# Editing a minibinder against a protein arginine phosphatase

The surface covered by this binder has two parts: a helical patch with charged and hydrophobic side chains, and neighboring loops bearing tyrosine and proline. It belongs to a low molecular weight protein arginine phosphatase from a Syntrophomonadaceae bacterium.

Target sequence: MKKLVLFICSGNTCRSPMAKGLFIKQLEERSPELKDKIEVITAGTYPNPGDTASPGAREVMEEIGIDISDHRARPVTEEMLEAADLILTMTGAHRDYLTRIYGQNDKIHSLHEFLGQDGDVLDPYGGDTDTYRACRDELRQLLEMLVDKLENELL

The starting design is an 85-residue minibinder: HLTLPELQRAGYALASRSEAEVDAADRAFRASPGAGTPRERRATRSAINRGKAYIDLIQEDAAAGEAHLIRFHMRMLQEPLRELR

Folding the sequences together gives this model.
Amino acid sequence: MKKLVLFICSGNTCRSPMAKGLFIKQLEERSPELKDKIEVITAGTYPNPGDTASPGAREVMEEIGIDISDHRARPVTEEMLEAADLILTMTGAHRDYLTRIYGQNDKIHSLHEFLGQDGDVLDPYGGDTDTYRACRDELRQLLEMLVDKLENELL
Amino acid sequence: HLTLPELQRAGYALASRSEAEVDAADRAFRASPGAGTPRERRATRSAINRGKAYIDLIQEDAAAGEAHLIRFHMRMLQEPLRELR
Repeated sequence: MKKLVLFICSGNTCRSPMAKGLFIKQLEERSPELKDKIEVITAGTYPNPGDTASPGAREVMEEIGIDISDHRARPVTEEMLEAADLILTMTGAHRDYLTRIYGQNDKIHSLHEFLGQDGDVLDPYGGDTDTYRACRDELRQLLEMLVDKLENELL
Repeated sequence: HLTLPELQRAGYALASRSEAEVDAADRAFRASPGAGTPRERRATRSAINRGKAYIDLIQEDAAAGEAHLIRFHMRMLQEPLRELR
């Protein structure tokens, strides 16, 4: 049975679709056995449902060969939170918001917190291409650590 | 389109009205600990908790003047209210 990993940000158009694309790519390249055990989904805390990934996010992901053009924004639901095995928010504020609405859930962590790191993945929205690229590169580094951690725990 | 002050007033009014409704549902729920299936009781507890959280968020959004969030949380509050009715 596959483990369900859920990435969450605010709009579900920038950070979480980039995180999903990066994570899947790294699983494919570095850990095909782990990839076979994982399914990845995303959602937002305040999305406009149906929005595509932002142009900046699509651009910087295309630079590294990852296509997120099929992504559509959607709100987090209680059903998603119940079904997911691991819930990774881009910020501690996202985690706290979910906990406040849906109650304590041991599966919910910020991405940095889960990896033993300080900080948050800052919102690139409204920034230029370099801002989006910096966000992508930070996520890429964190998701490499995530693959390592999950390999040790699941394999 | 409501002006921000009108939206703030609407948010506070909805929060006050809804708080009475959610509190009444919470009292009824606590008064009947054996009523309903376990699944039904979890759903009711969830709706009560979400209702209280959105009521608080609406008030905070209104105090902060965050028009987009006032509208969003007022809309989200309708779901748990419907579930409790």

All structures here are predicted, and every verdict on binding is computed from them rather than measured. Each trial makes one edit to the current lead, the best design so far, which at first is the starting design.

## Trial 1

The edit is E to R at position 60, in the binder's second helix, where E60 forms a salt bridge with the target's R100. Does this variant represent an improvement in predicted binding?

No, a large regression, and the edit is dropped. The variant has no reliable pose. Reversing the charge probably turns attraction to R100 into repulsion.

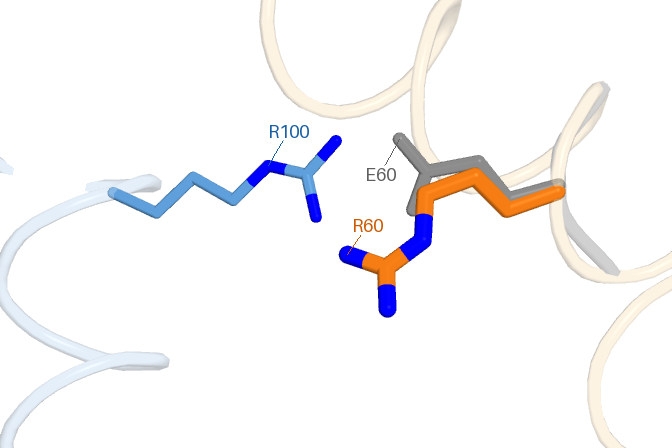
E to R at position 60 near the target's R100, overlaid on the earlier pose, with the old side chain gray, the new one orange and target residues blue. Here and below, any dashes link polar atoms that lie close in one sampled model; the text follows the consensus of the predictions, so the two can differ.

## Trial 2

The binder's L57, also in the second helix, rests against the target's R100 and I101. Is predicted binding lower or higher after changing L to D at position 57?

Much lower, so L57 stays. The complex cannot be modelled with confidence. Aspartate might seem a partner for R100, but it likely removes hydrophobic contact and buries a charge beside I101.

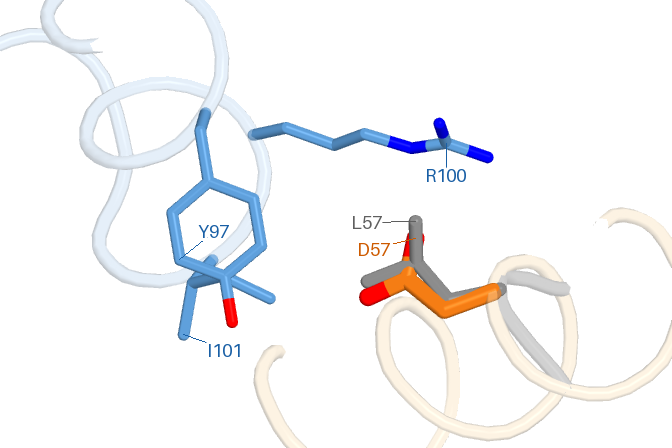
L to D at position 57, overlaid on the earlier pose, with the target's Y97, R100 and I101.

## Trial 3

Next comes E to G at position 60, the binder residue paired with the target's R100. Is this variant worth pursuing for binding?

No, it is predicted to bind worse, and its placement is uncertain. Glycine has no side chain to make the salt bridge, and its flexibility may also loosen the helix.

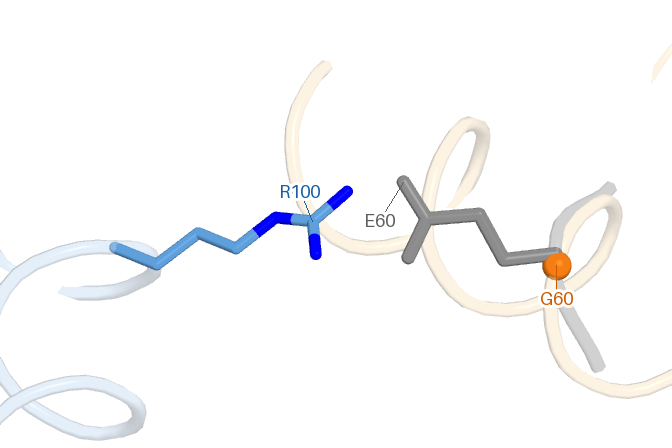
E to G at position 60, with the target's R100.

## Trial 4

Changing E to D at position 60 shortens the binder's partner for the target's R100 by one carbon. Does this improve predicted binding?

No, it is a regression, again without a trustworthy pose, so E60 remains. Negative charge alone seems insufficient. Taken together, the variants at this position suggest that glutamate's charge and reach both matter.

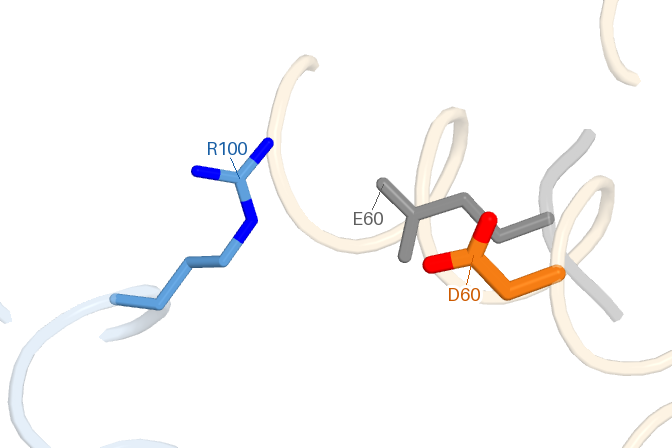
E to D at position 60, with the target's R100.

## Trial 5

In the binder's third helix, H73 makes a hydrogen bond to the target's Y97. Is predicted binding lower or higher after H to Q at position 73?

Lower, and H73 is kept. No dependable arrangement of the complex emerges. Glutamine can form hydrogen bonds too, but the rigid histidine ring may present its polar atoms to Y97 more precisely.

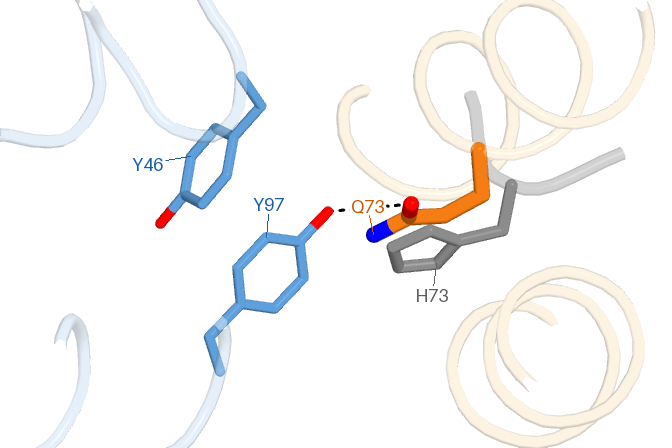
H to Q at position 73, with the target's Y46 and Y97.

## Trial 6

The binder's N49, in the second helix, only grazes the target's I101. Is the variant with N to Q at position 49 worth pursuing?

No, it is expected to bind worse and is set aside. The longer Q49 brushes the target from T99 through G103 without any firm interaction. These contacts do not explain the decline.

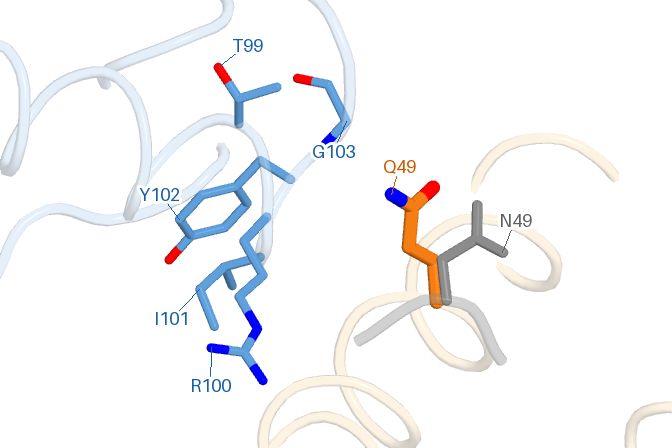
N to Q at position 49, with the target's T99 through G103.

## Trial 7

The edit is A to M at position 53, where the binder's second helix lies against the target's I101. Does this represent an improvement in predicted binding?

No, a large regression, so A53 stays. The variant finds no convincing pose. Alanine probably lets the helix approach I101 closely, leaving too little room for methionine, however hydrophobic it is.

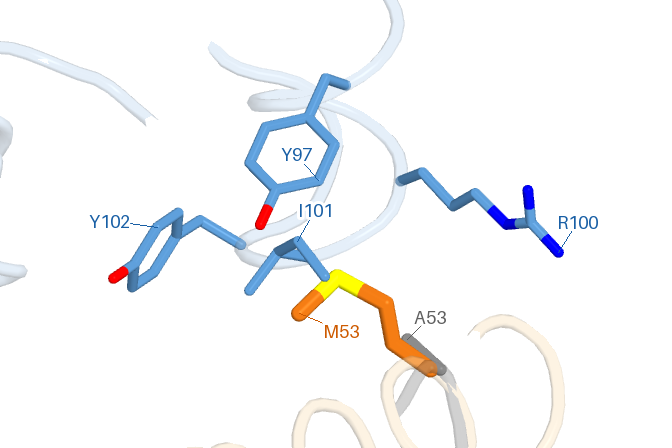
A to M at position 53, overlaid on the earlier pose, with the target's Y97, R100, I101 and Y102.

## Trial 8

The same binder alanine, touching the target's I101, now changes from A to D at position 53. Is predicted binding lower or higher?

Far lower, and the edit is discarded. The docking is again unreliable. Both replacements are larger than alanine, which suggests crowding, and aspartate may pay a further price for pressing a charge against I101.

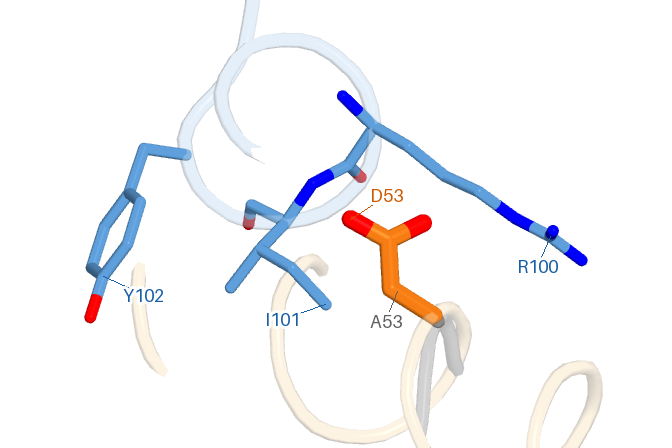
A to D at position 53, overlaid on the earlier pose, with the target's R100, I101 and Y102.

## Trial 9

The binder's S46, in the second helix, hydrogen bonds to the target's E78. Is S to K at position 46 worth pursuing?

Not for binding; the prediction is essentially unchanged, and S46 stays. K46 forms a salt bridge with E78, while the binder's H68 gains a hydrogen bond to the backbone of the target's Y46. The cost of desolvating and ordering a flexible lysine may offset these gains.

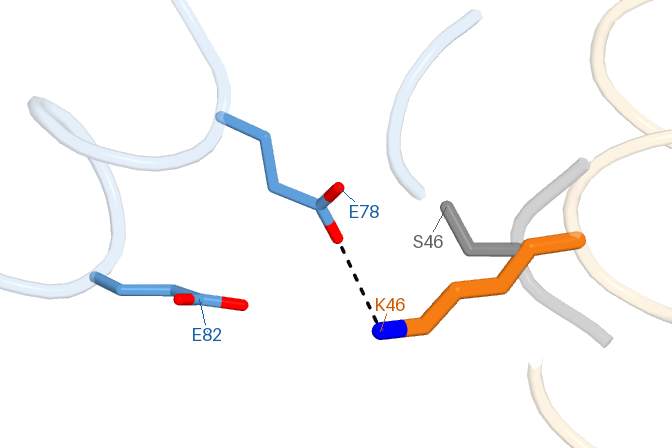
S to K at position 46, with the target's E78 and E82.

## Trial 10

In the binder's third helix, F72 leans on the target's loop residue Y46. Does F to M at position 72 improve predicted binding?

No, it is a regression and is not kept. M72 still meets Y46, but the binder's L69 loses its contact with that tyrosine, and the binder's R50 loses its salt bridge to the target's E78. A broad, rigid ring may help seat the whole binder.

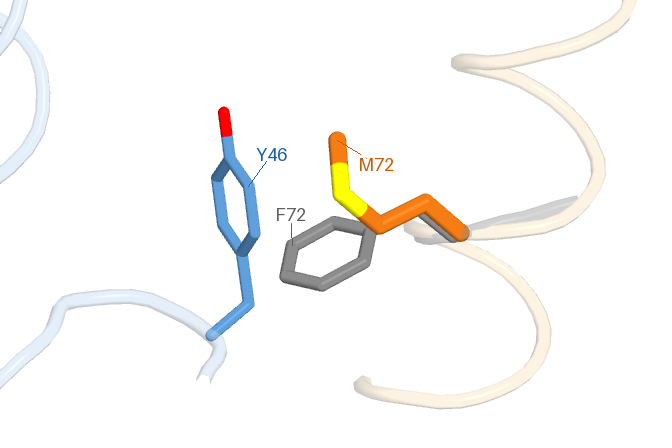
F to M at position 72, with the old binder overlaid on the new pose and the target's Y46 drawn.

## Trial 11

The edit is F to W at position 72, the binder's aromatic contact with the target's Y46. Is predicted binding lower or higher afterward?

Higher, and this variant becomes the current lead. W72 retains the contact with Y46, extends onto the target's P47 and P75, and hydrogen bonds to the backbone of T45. The larger ring likely covers the loops more fully while supplying a donor that phenylalanine lacks.

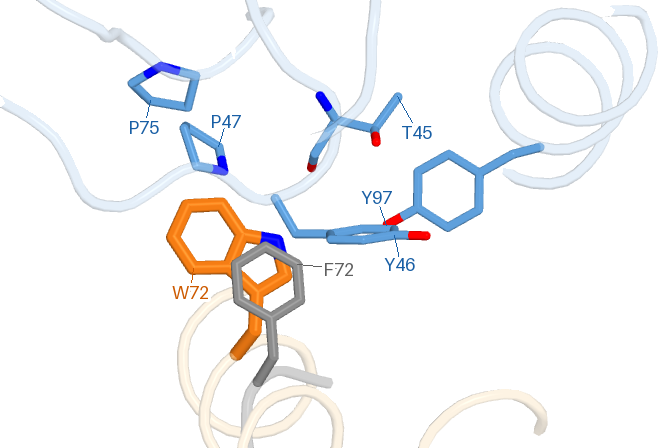
F to W at position 72, with the target's T45, Y46, P47, P75 and Y97.

## Trial 12

In the current lead, the binder's L57 nestles against the target's Y97, R100 and I101. Is L to I at position 57 worth pursuing?

Not for binding, which is predicted to be about the same, so L57 remains. I57 gives up Y97 but holds R100 and I101. Set beside the aspartate result, this suggests that hydrophobic character matters more here than exact branching.

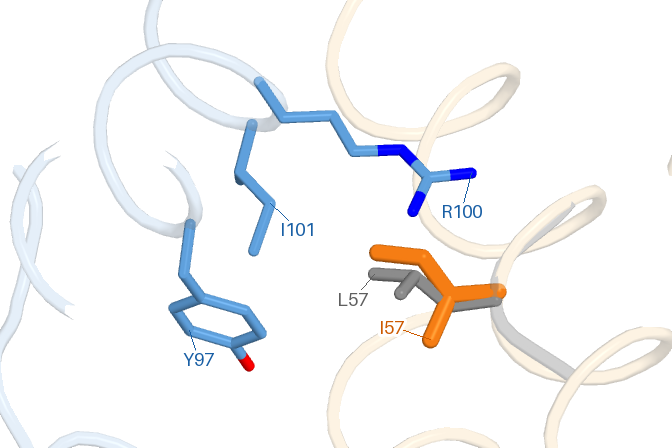
L to I at position 57, with the target's Y97, R100 and I101.

## Trial 13

The binder's L69, in the third helix, sits against the target's Y46. Does L to V at position 69 represent an improvement in predicted binding?

No, a regression, and the edit is dropped. V69 still touches Y46, so the contact partner alone does not explain the loss. Valine may cover less of the ring, and it generally suits helices less well than leucine.

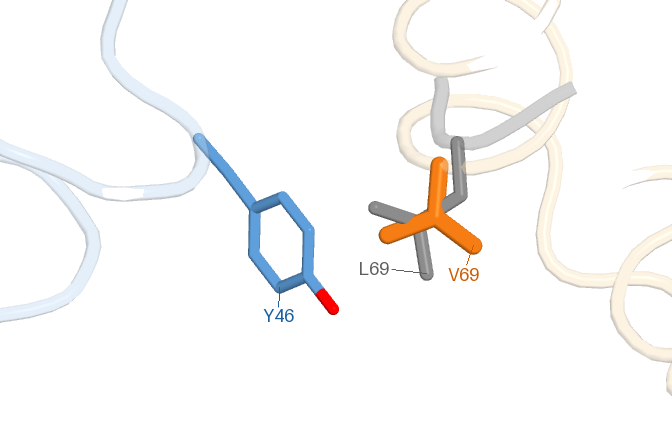
L to V at position 69, with the target's Y46.

## Trial 14

The binder's H68, in the third helix, makes only glancing contact with the target's Y46 and N48. Is predicted binding lower or higher after H to Y at position 68?

Higher, so Y68 joins W72 in the current lead. It lies against the target's Y46 and hydrogen bonds to N48 and to the backbone of Y46 and P47. Tyrosine's longer reach and terminal hydroxyl probably let it engage a loop that histidine only skims.

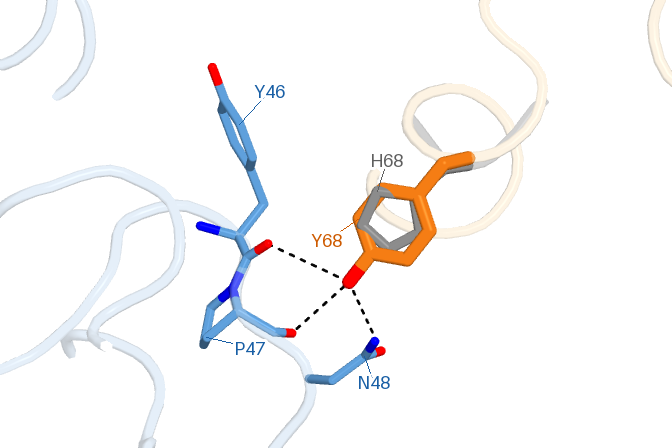
H to Y at position 68, with the target's Y46, P47 and N48.

## Trial 15

A to M at position 53 returns, now in a binder carrying Y68 and W72, with A53 still against the target's I101. Is this variant worth pursuing?

No, it is predicted to bind far worse, and A53 stays. Once more the pose is doubtful. The added loop contacts apparently cannot compensate for crowding at the helical patch.

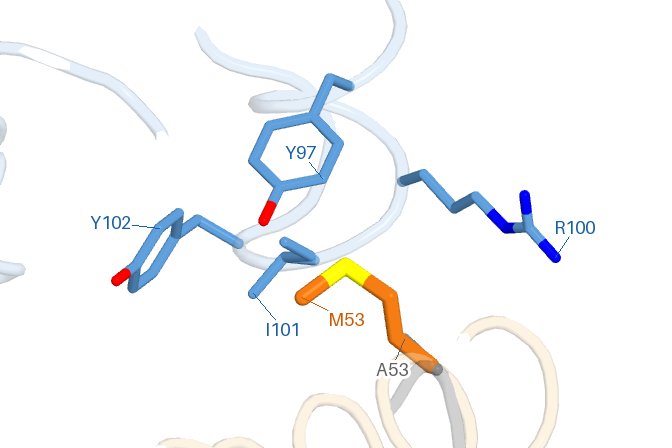
A to M at position 53, overlaid on the earlier pose, with the target's Y97, R100, I101 and Y102.

## Trial 16

The binder's Y54, in the second helix, presses on the target's I101. Does Y to F at position 54 improve predicted binding?

No; it is neither better nor worse, and Y54 is retained. F54 makes the same contact with I101, suggesting that the ring does the work and the hydroxyl contributes little.

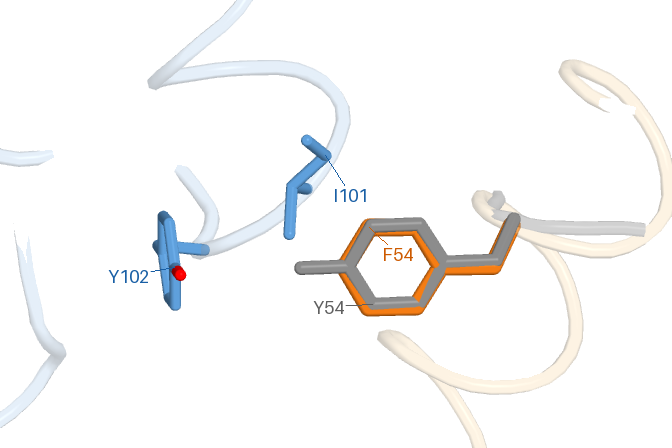
Y to F at position 54, with the target's I101 and Y102.

## Trial 17

N to Q at position 49 is tried on the current lead, whose N49 still lightly touches the target's I101. Is predicted binding lower or higher?

Neither; it is essentially the same, and N49 stays. Q49 again skims the target's T99 through G103. Nothing in those contacts explains why the decline seen in trial 6 is absent.

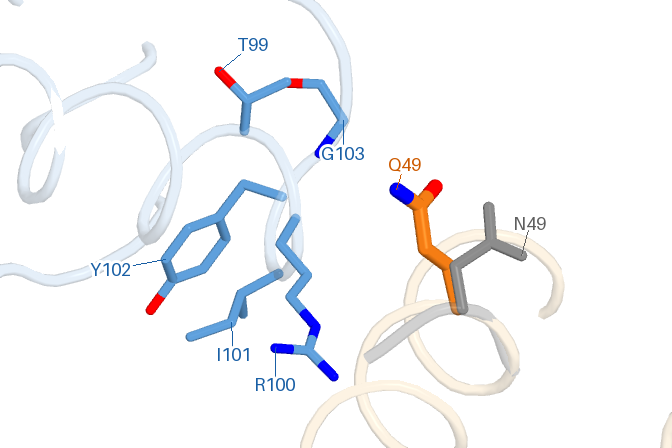
N to Q at position 49, with the target's T99 through G103.

## Trial 18

The binder's D56, in the second helix, scarcely reaches the target's R100. Is D to E at position 56 worth pursuing?

Yes, it is predicted to bind better and becomes the current lead. E56 forms a salt bridge with R100, which the binder's E60 also engages. As at position 60, glutamate's extra carbon probably brings the charge within range.

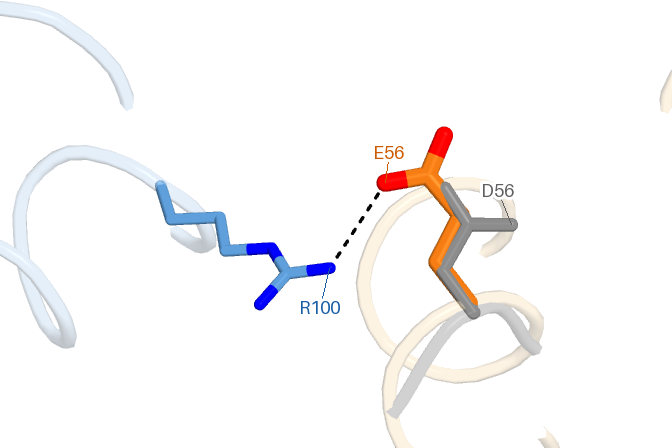
D to E at position 56, with the target's R100.

## Trial 19

With E56, Y68 and W72 in place, the binder's N49 remains in faint contact with the target's I101. Does N to Q at position 49 now improve predicted binding?

No, it is a large regression, and N49 is kept. Q49 grazes the same target stretch, T99 through G103. Similar contacts thus accompany a plain loss, no change and a large loss in different designs, and they do not explain the variation.

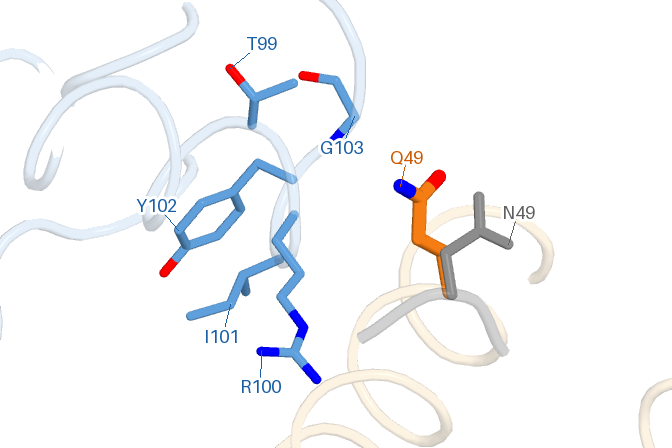
N to Q at position 49, with the target's T99 through G103.

## What this target wants from a binder

The best design overall comes from trial 18 and combines D to E at position 56, H to Y at position 68 and F to W at position 72. It is predicted to bind far better than the starting design, with a confidently modelled interface.

Final sequence: HLTLPELQRAGYALASRSEAEVDAADRAFRASPGAGTPRERRATRSAINRGKAYIELIQEDAAAGEAYLIRWHMRMLQEPLRELR

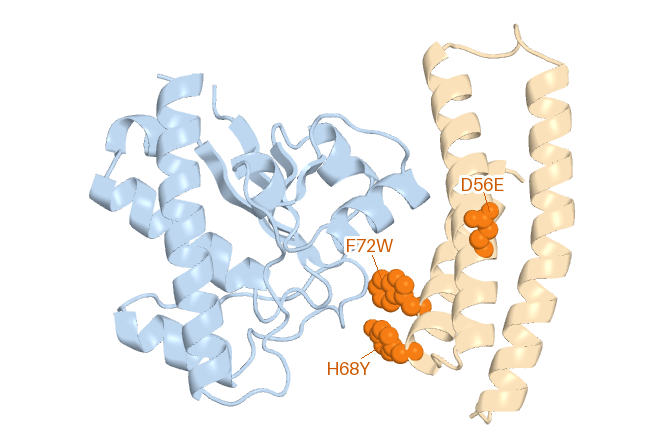
The final complex, with the target pale blue, the binder pale orange and side chains that differ from the start as orange spheres.

On the target's helical patch, the predictions favor nonpolar contact with I101 and long acidic partners for R100. In the binder, that means a small alanine at 53, an aromatic ring at 54, leucine or isoleucine at 57, and glutamates at 56 and 60. The binder's R50 pairs with the target's E78 and lies against I101 and Y102, although no trial edits it. Serine and lysine serve about equally at binder position 46.

At the target's loops, the predictions favor large aromatics that also make hydrogen bonds. In the final model, the binder's W72 covers Y46, P47 and P75, while its Y68 bonds to the backbone of Y46 and P47. Leucine is preferred at binder position 69, against the target's Y46, and histidine at 73, facing Y97.

The predictions argue most strongly against bulk or charge at binder position 53, aspartate at 57 and arginine at 60. They also disfavor shorter residues at 60 and 69, methionine at 72, and glutamine at 73 or 49. Throughout, modelled binding appears to depend on a side chain having the right size and reach as well as the right chemistry.